# Side-chain substitutions in a minibinder against a WapI family immunity protein

Target, a WapI family immunity protein from Deinococcus pimensis (possibly a single domain): MQLQDGRVSFSLDITNYQFPQIDNDAWEADWLNIRVRLQYAEHTWTHDDPSLTTFEVQAWTDWLEDVAQHLDTFAAWRRSRLTTMIAFTEPNLCFEVLDHHPTGAPATLRVYLGLESRPPFFALLNHVGPDSNPDDVWIEFPLDGRTLRRTIDRLREQLERYPVRVGLPHIPPTT

Starting minibinder, 64 residues: MKRIKDRQVAYYYDQYGFEGALKAVYLIERYRFGDEALSFEEVGEEIIKRFPELKEEYEEYKRQ

The two are predicted to dock like this:
Amino acid sequence: MQLQDGRVSFSLDITNYQFPQIDNDAWEADWLNIRVRLQYAEHTWTHDDPSLTTFEVQAWTDWLEDVAQHLDTFAAWRRSRLTTMIAFTEPNLCFEVLDHHPTGAPATLRVYLGLESRPPFFALLNHVGPDSNPDDVWIEFPLDGRTLRRTIDRLREQLERYPVRVGLPHIPPTT
Amino acid sequence: MKRIKDRQVAYYYDQYGFEGALKAVYLIERYRFGDEALSFEEVGEEIIKRFPELKEEYEEYKRQ
Repeated sequence: MQLQDGRVSFSLDITNYQFPQIDNDAWEADWLNIRVRLQYAEHTWTHDDPSLTTFEVQAWTDWLEDVAQHLDTFAAWRRSRLTTMIAFTEPNLCFEVLDHHPTGAPATLRVYLGLESRPPFFALLNHVGPDSNPDDVWIEFPLDGRTLRRTIDRLREQLERYPVRVGLPHIPPTT
Repeated sequence: MKRIKDRQVAYYYDQYGFEGALKAVYLIERYRFGDEALSFEEVGEEIIKRFPELKEEYEEYKRQ
């Protein structure tokens, strides 16, 4: 999937399972090699890291679908939740949805980058406060219905190539 | 660093409700710590410690 705002971009792709030949009963069977590509003006960086599982990519896709369905009532949706962030087992990546973007888009997607996913040019980016990893950085993108649909479709395509193997037990979705 | 991440609890609750959060957090706990993982009941108690507003839902879940 890819997000772009002028000369700033974030892309994330699944390149393989971390352990493609592991048997189906092992919890490690769902770890993915995640390729992150960043552009900030003239600076580009690509990094591969086992930072997400198949079921976390699925949860992220479900979360994006929920955001897309509530763009017209976004303030009410935000008030109905404990958080507007999605966090994962590993702290490398985190996403937050904020109210409307300066470009006029109905929402903003903030991408948090930490640990091995922090680019070497992190000094040029926005830094998080002391209640997070203090060297973690973020970038933001406008988020509208078209961007959400494209992002969701790209993540679903990647999950079709690298489906959940073991997964979490069946967790019923909230209505 | 906290053992159970508040943001993960909040996310799974928002997406899947209390039972979904409890199950997901417990399984992540088991994945990370194996035989030293918190029990299912201990995970429930940690969730309520972090999110006391969920206490009635936890008590209702326990009655099932």

The binder meets the target mainly through its first two helices. Helix 1 lies against the target's helical Ala59 and Trp63 and a loop stretch from Arg81 to Phe88. Helix 2 reaches target loop residues Trp27, Trp31, Thr89, Leu168 and Pro169.

All structures and outcomes here are computed predictions, with no experiment to confirm them. Each round modifies the baseline, the best design so far.

## 1. G17N

Binder Gly17, in the loop after helix 1, has no consistent contact with the target. With asparagine, the design scores about level with the baseline, which stays unchanged. Asn17 finds no partner either, which probably explains the indifference.

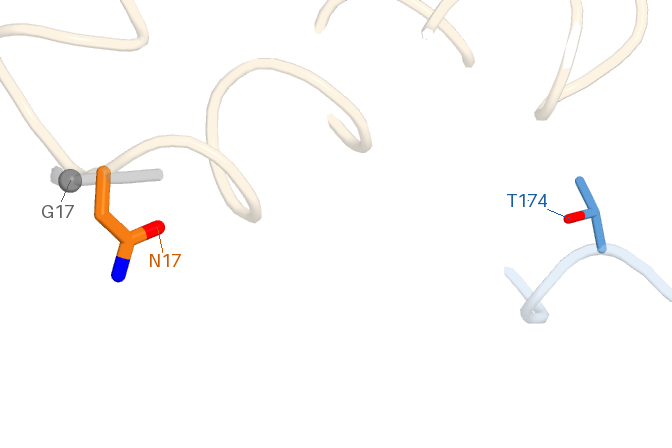
G17N is shown with target Thr174, with the old residue in gray, the new in orange and the target in blue. Throughout, dashed lines are the polar contacts of just the one model drawn; a bond that most other predictions lack is treated as absent in the text.

## 2. R7E+Y11I+D14I

On binder helix 1, Arg7 rests on target Met85 and Ala87. Tyr11 contacts target Ala59, Trp63 and Ile86, hydrogen-bonding to the Ala59 backbone. Asp14 forms a salt bridge with target Arg81 and hydrogen bonds to the backbone of Leu82 and Thr83.

The modelled interaction gets weaker, and the set is dropped. The binder can no longer be placed reliably. Lost polar anchoring is a plausible cause, but no single substitution can be blamed.

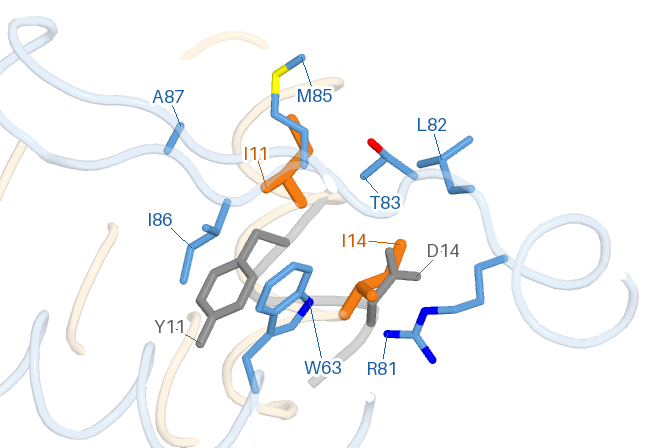
Y11I and D14I are shown with target Trp63, Arg81, Leu82, Thr83 and Ile86.

## 3. G20A

Gly20, in binder helix 2, only grazes target Ile171. Alanine leaves predicted binding essentially unchanged and is not kept. It grazes the same residue, while binder Tyr12 gains a contact with target Leu168 to no evident benefit.

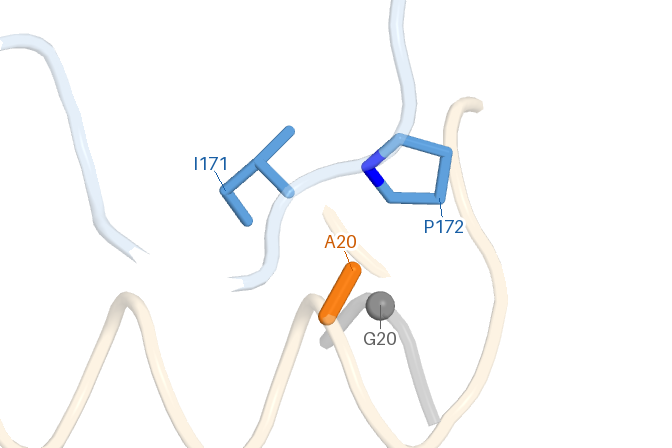
G20A appears beside target Ile171 and Pro172.

## 4. G20V

The same glycine, at the edge of target Ile171, now becomes a branched valine. The score hardly moves, so Gly20 stays. Val20 makes no lasting contact, suggesting that small hydrophobic groups have little to grip here.

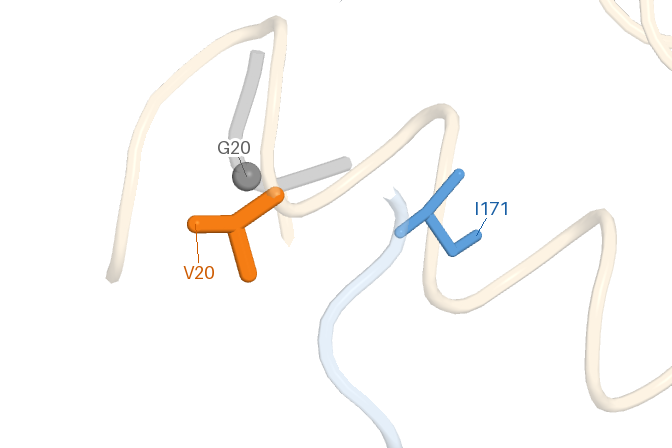
G20V is drawn with target Ile171.

## 5. Q8N

Gln8, in binder helix 1, lies against target Ala87 and Phe88. Shortening it to asparagine is predicted to stabilize the complex, and Q8N joins the baseline. Asn8 hydrogen-bonds to the backbone of target Phe88. Being one methylene shorter may position the amide better against this loop.

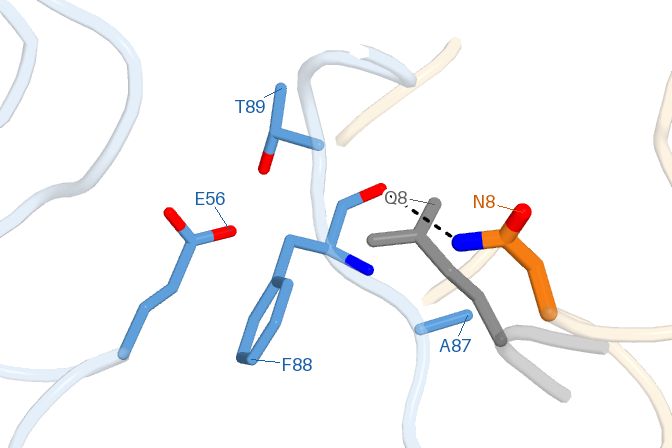
Q8N is shown with target Glu56, Ala87, Phe88 and Thr89.

## 6. R32M

In the current baseline, Arg32 of binder helix 2 touches target Thr89, hydrogen-bonds to its backbone and forms a salt bridge with Glu90. The methionine variant is far less likely to bind, by the model, and is discarded. No dependable binding arrangement emerges. Methionine keeps a long side chain but has neither charge nor hydrogen-bond donors, so arginine's polar tip is probably what matters.

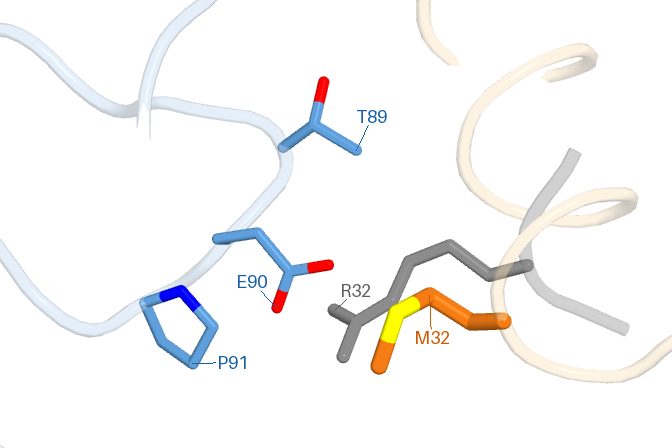
R32M appears with target Thr89, Glu90 and Pro91.

## 7. L27F

Binder Leu27, in helix 2, sits against target Trp27 and Leu168. Phenylalanine scores above the baseline and is carried forward. Its ring meets target Trp27 and Pro169, and a flat aromatic face plausibly suits both better than a branched chain does.

Hydrogen bonds also rearrange: binder Tyr31 switches from target Trp31 to Glu90, and binder Asn8 loses its bond to target Phe88.

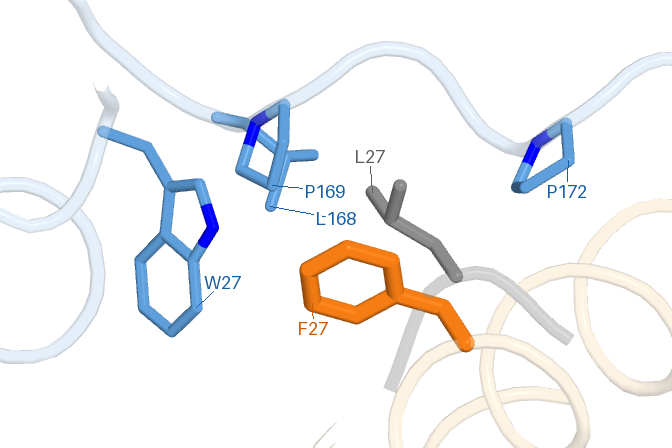
L27F is drawn among target Trp27, Leu168, Pro169 and Pro172.

## 8. N8S

Binder Asn8 now only brushes target Ala87 and Phe88. With serine, the modelled interaction gets much weaker, so asparagine remains. Ser8 just reaches target Ala87, binder Arg7 loses its contact with that residue, and binder Phe27 gains target Leu168. Serine may be too short for this spot, but such small changes do not explain so large a loss.

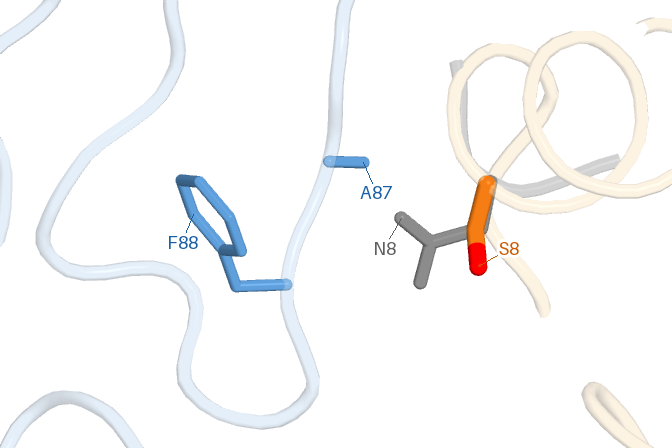
N8S is shown beside target Ala87 and Phe88.

## 9. K5Q+A24P+F40H

Binder Lys5, in a loop, skims target Pro91 and Asn133. Ala24 in binder helix 2 lightly touches target Ile171, and Phe40 in helix 3 has no regular partner. Together the substitutions score far below the baseline, and none is kept.

Gln5 has no stable contact, Pro24 meets target Leu168, and His40 meets target Ile171. Binder Tyr11 regains its contacts with target Ala59 and Trp63, backbone hydrogen bond included. These gains do not account for the result. Proline may disrupt helix 2, although its effect is not isolated.

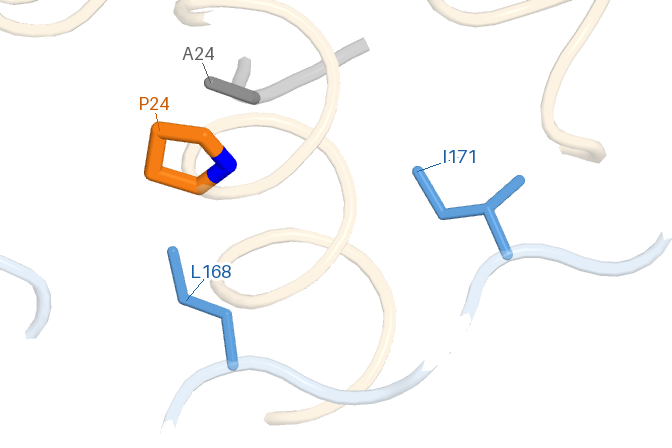
A24P appears with target Leu168 and Ile171.

## 10. Y31Q

Tyr31, in binder helix 2, nestles against target Trp27, Trp31 and Thr89 and hydrogen-bonds to Glu90. Glutamine is predicted to destabilize the complex greatly and is rejected. The binder's placement becomes uncertain. An amide can still form hydrogen bonds, but it probably cannot replace a broad ring against the tryptophans.

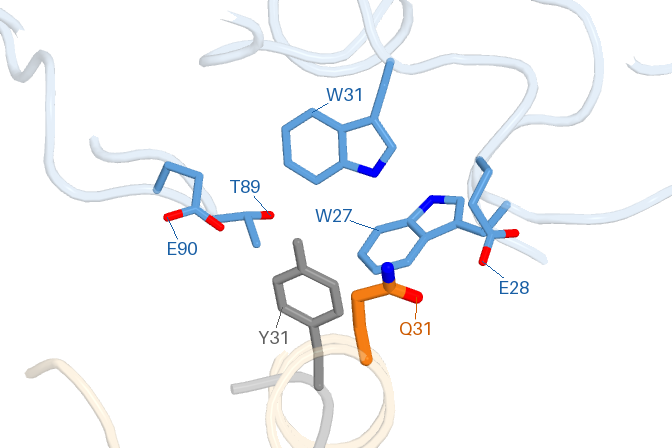
Y31Q is shown with target Trp27, Trp31, Thr89 and Glu90.

## 11. F27Q

Glutamine replaces binder Phe27, whose ring contacts target Trp27 and Pro169. By the model, binding becomes much less likely, and phenylalanine stays.

The binder shifts, leaving Gln27 on target Leu168 and Pro169 but off Trp27. Binder Tyr11 recovers target Ala59 and Trp63, while binder Arg7 leaves target Cys94. A polar amide seems poorly matched to the largely nonpolar patch around Pro169.

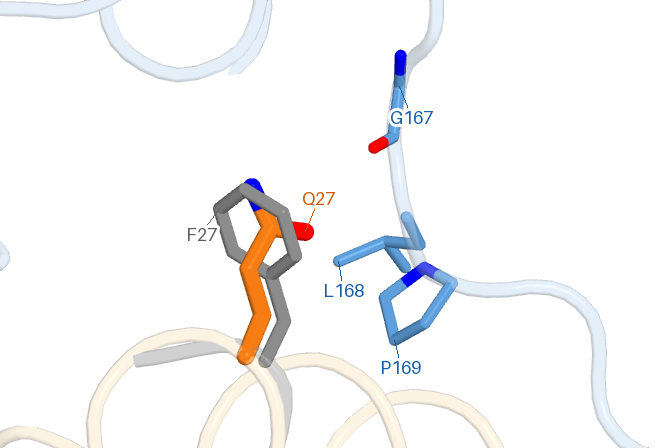
F27Q is drawn with target Gly167, Leu168 and Pro169, the old binder overlaid on the new placement.

## 12. Y61H

Tyr61, in binder helix 4, makes no persistent target contact. Histidine scores below the baseline and is not adopted. The binder moves: His61 grazes target Ile171, binder Tyr11 again picks up target Ala59 and Trp63, and binder Tyr31 loses target Trp27. The effect may be indirect, through the binder's own fold, since the contacts offer no clear cause.

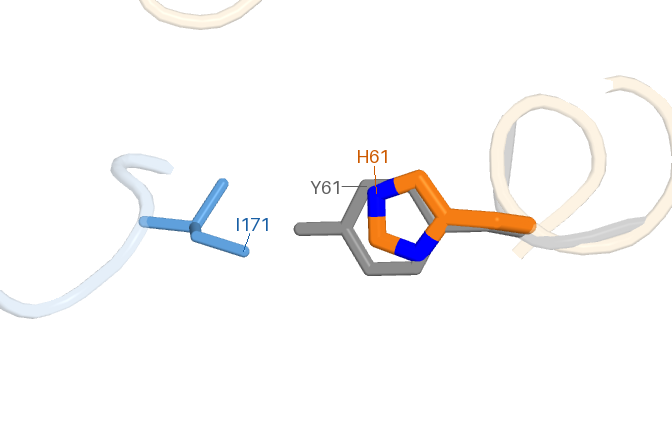
Y61H appears with target Ile171, the old binder superimposed on the new placement.

## 13. A10E

Ala10, in binder helix 1, tucks its methyl group against target Leu82 and Thr83. Glutamate makes the modelled interaction far weaker, so alanine is retained. There is no trustworthy arrangement to inspect, but a long, charged side chain probably cannot fit where helix and loop approach closely.

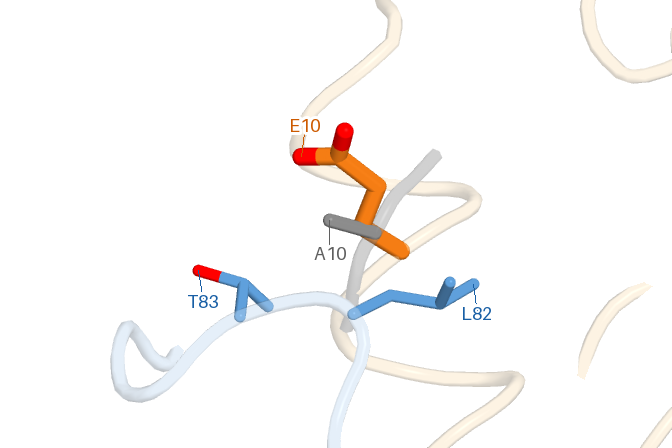
A10E is shown against target Leu82 and Thr83.

## 14. Y11F+R50N+E57A

In this baseline, binder Tyr11 contacts only target Ile86. Binder Arg50 in helix 3 and Glu57 in helix 4 have no steady partners on the target. The combination is predicted to stabilize the complex and becomes the baseline.

The binder resettles with Phe11 against target Ala59, Trp63 and Ile86. Binder Gln15 gains target Trp63, and binder Tyr16 meets target Ala59 and hydrogen-bonds to Asp62. Binder Arg7 and Tyr31 lose target Cys94 and Trp27, respectively. Because Asn50 and Ala57 remain off the interface, Y11F is the likeliest contributor, though this round cannot separate the three.

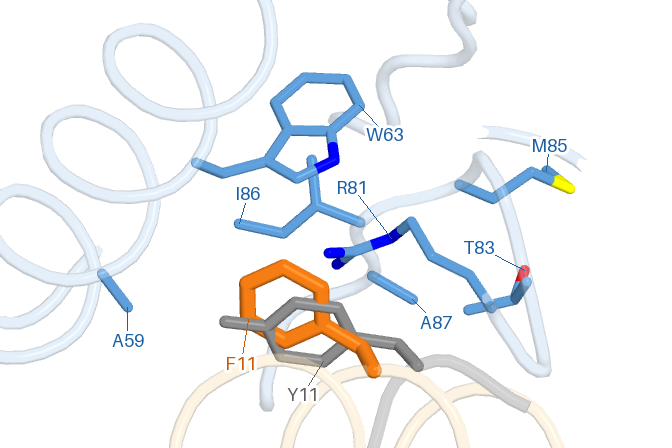
Y11F is drawn with target residues including Ala59, Trp63 and Ile86.

## 15. D14F

Binder Asp14 pairs with target Arg81, lies against Leu82 and hydrogen-bonds to the backbone of Leu82 and Thr83. The phenylalanine variant scores far below the baseline and is set aside.

Phe14 merely rests on target Arg81, and binder Tyr13, Phe51 and Leu54 all lose target Leu82. The carboxylate likely holds this loop where those hydrophobic side chains can reach it.

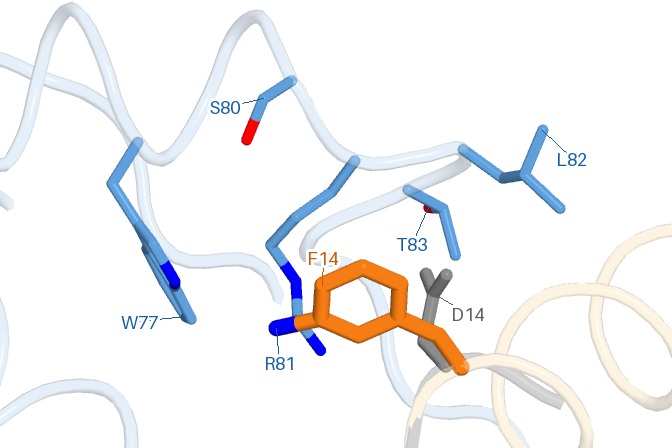
D14F appears with target Trp77, Ser80, Arg81, Leu82 and Thr83.

## 16. F11Y

This substitution restores the hydroxyl to binder Phe11, which contacts target Ala59, Trp63 and Ile86. The modelled interaction weakens, and Phe11 stays.

Tyr11 keeps the same neighbours and adds a hydrogen bond to the backbone of target Ala59. That bond may not repay the cost of removing the hydroxyl from water. This single reversal supports a contribution from Y11F in round 14.

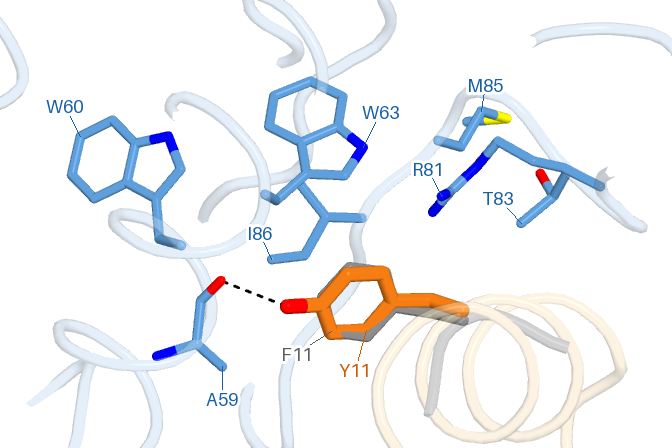
F11Y is shown with target Ala59, Trp60, Trp63 and Ile86.

## 17. F27E

Binder Phe27 is now surrounded by target Trp27, Trp31, Thr53, Phe55, Leu168 and Pro169. With glutamate, the design is less likely to bind, by the model, and the baseline stands.

Glu27 retains only target Leu168. Binder Leu22 and Lys23 lose target Ile171, and Lys23 also loses Leu168, although binder Ile28 gains target Trp27. As with glutamine, a polar group appears unable to replace the ring in this hydrophobic pocket.

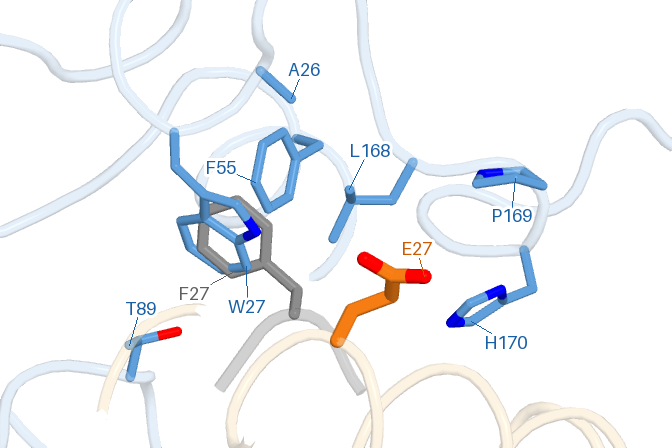
F27E is drawn among target Trp27, Phe55, Leu168 and Pro169.

## What this target wants from a binder

The best design comes from round 14 and carries Q8N+Y11F+L27F+R50N+E57A. It scores far above the start, and its interface is predicted with confidence.

Final sequence: MKRIKDRNVAFYYDQYGFEGALKAVYFIERYRFGDEALSFEEVGEEIIKNFPELKEAYEEYKRQ

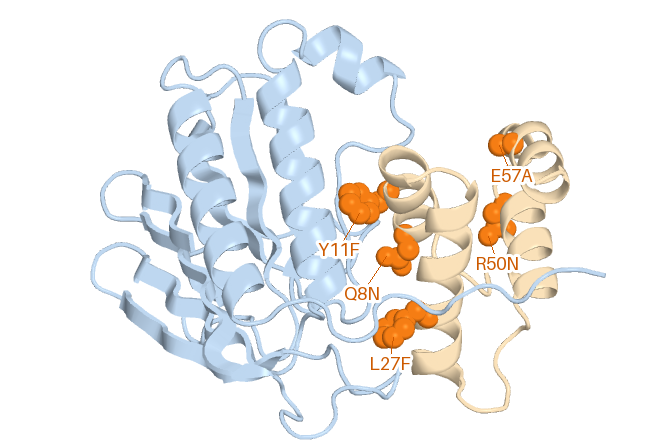
The final complex shows the target in pale blue and the binder in pale orange, with side chains that differ from the start as orange spheres.

On binder helix 1, the predictions favor a small Ala10 against the target loop, a nonpolar Phe11 ring beside target Trp63 and Ile86, and an Asp14 carboxylate for target Arg81 and the adjoining backbone. Asparagine is preferred at binder position 8, although its contacts do not fully explain why.

On helix 2, they favor an aromatic Phe27 in the hydrophobic pocket and a Tyr31 that offers its ring to target Trp31 and a hydrogen bond to Glu90. Binder Arg32 is strongly preferred to methionine, even though its earlier contacts are absent from the final interface.

The predictions disfavor polar replacements at binder position 27, loss of the ring at 31, a bulky charged group at 10, and hydrophobic replacements at 14 or 32. Proline within helix 2 is suspect, and even the peripheral Tyr61 is sensitive, whereas the substitutions tried at 17 and 20 make little difference.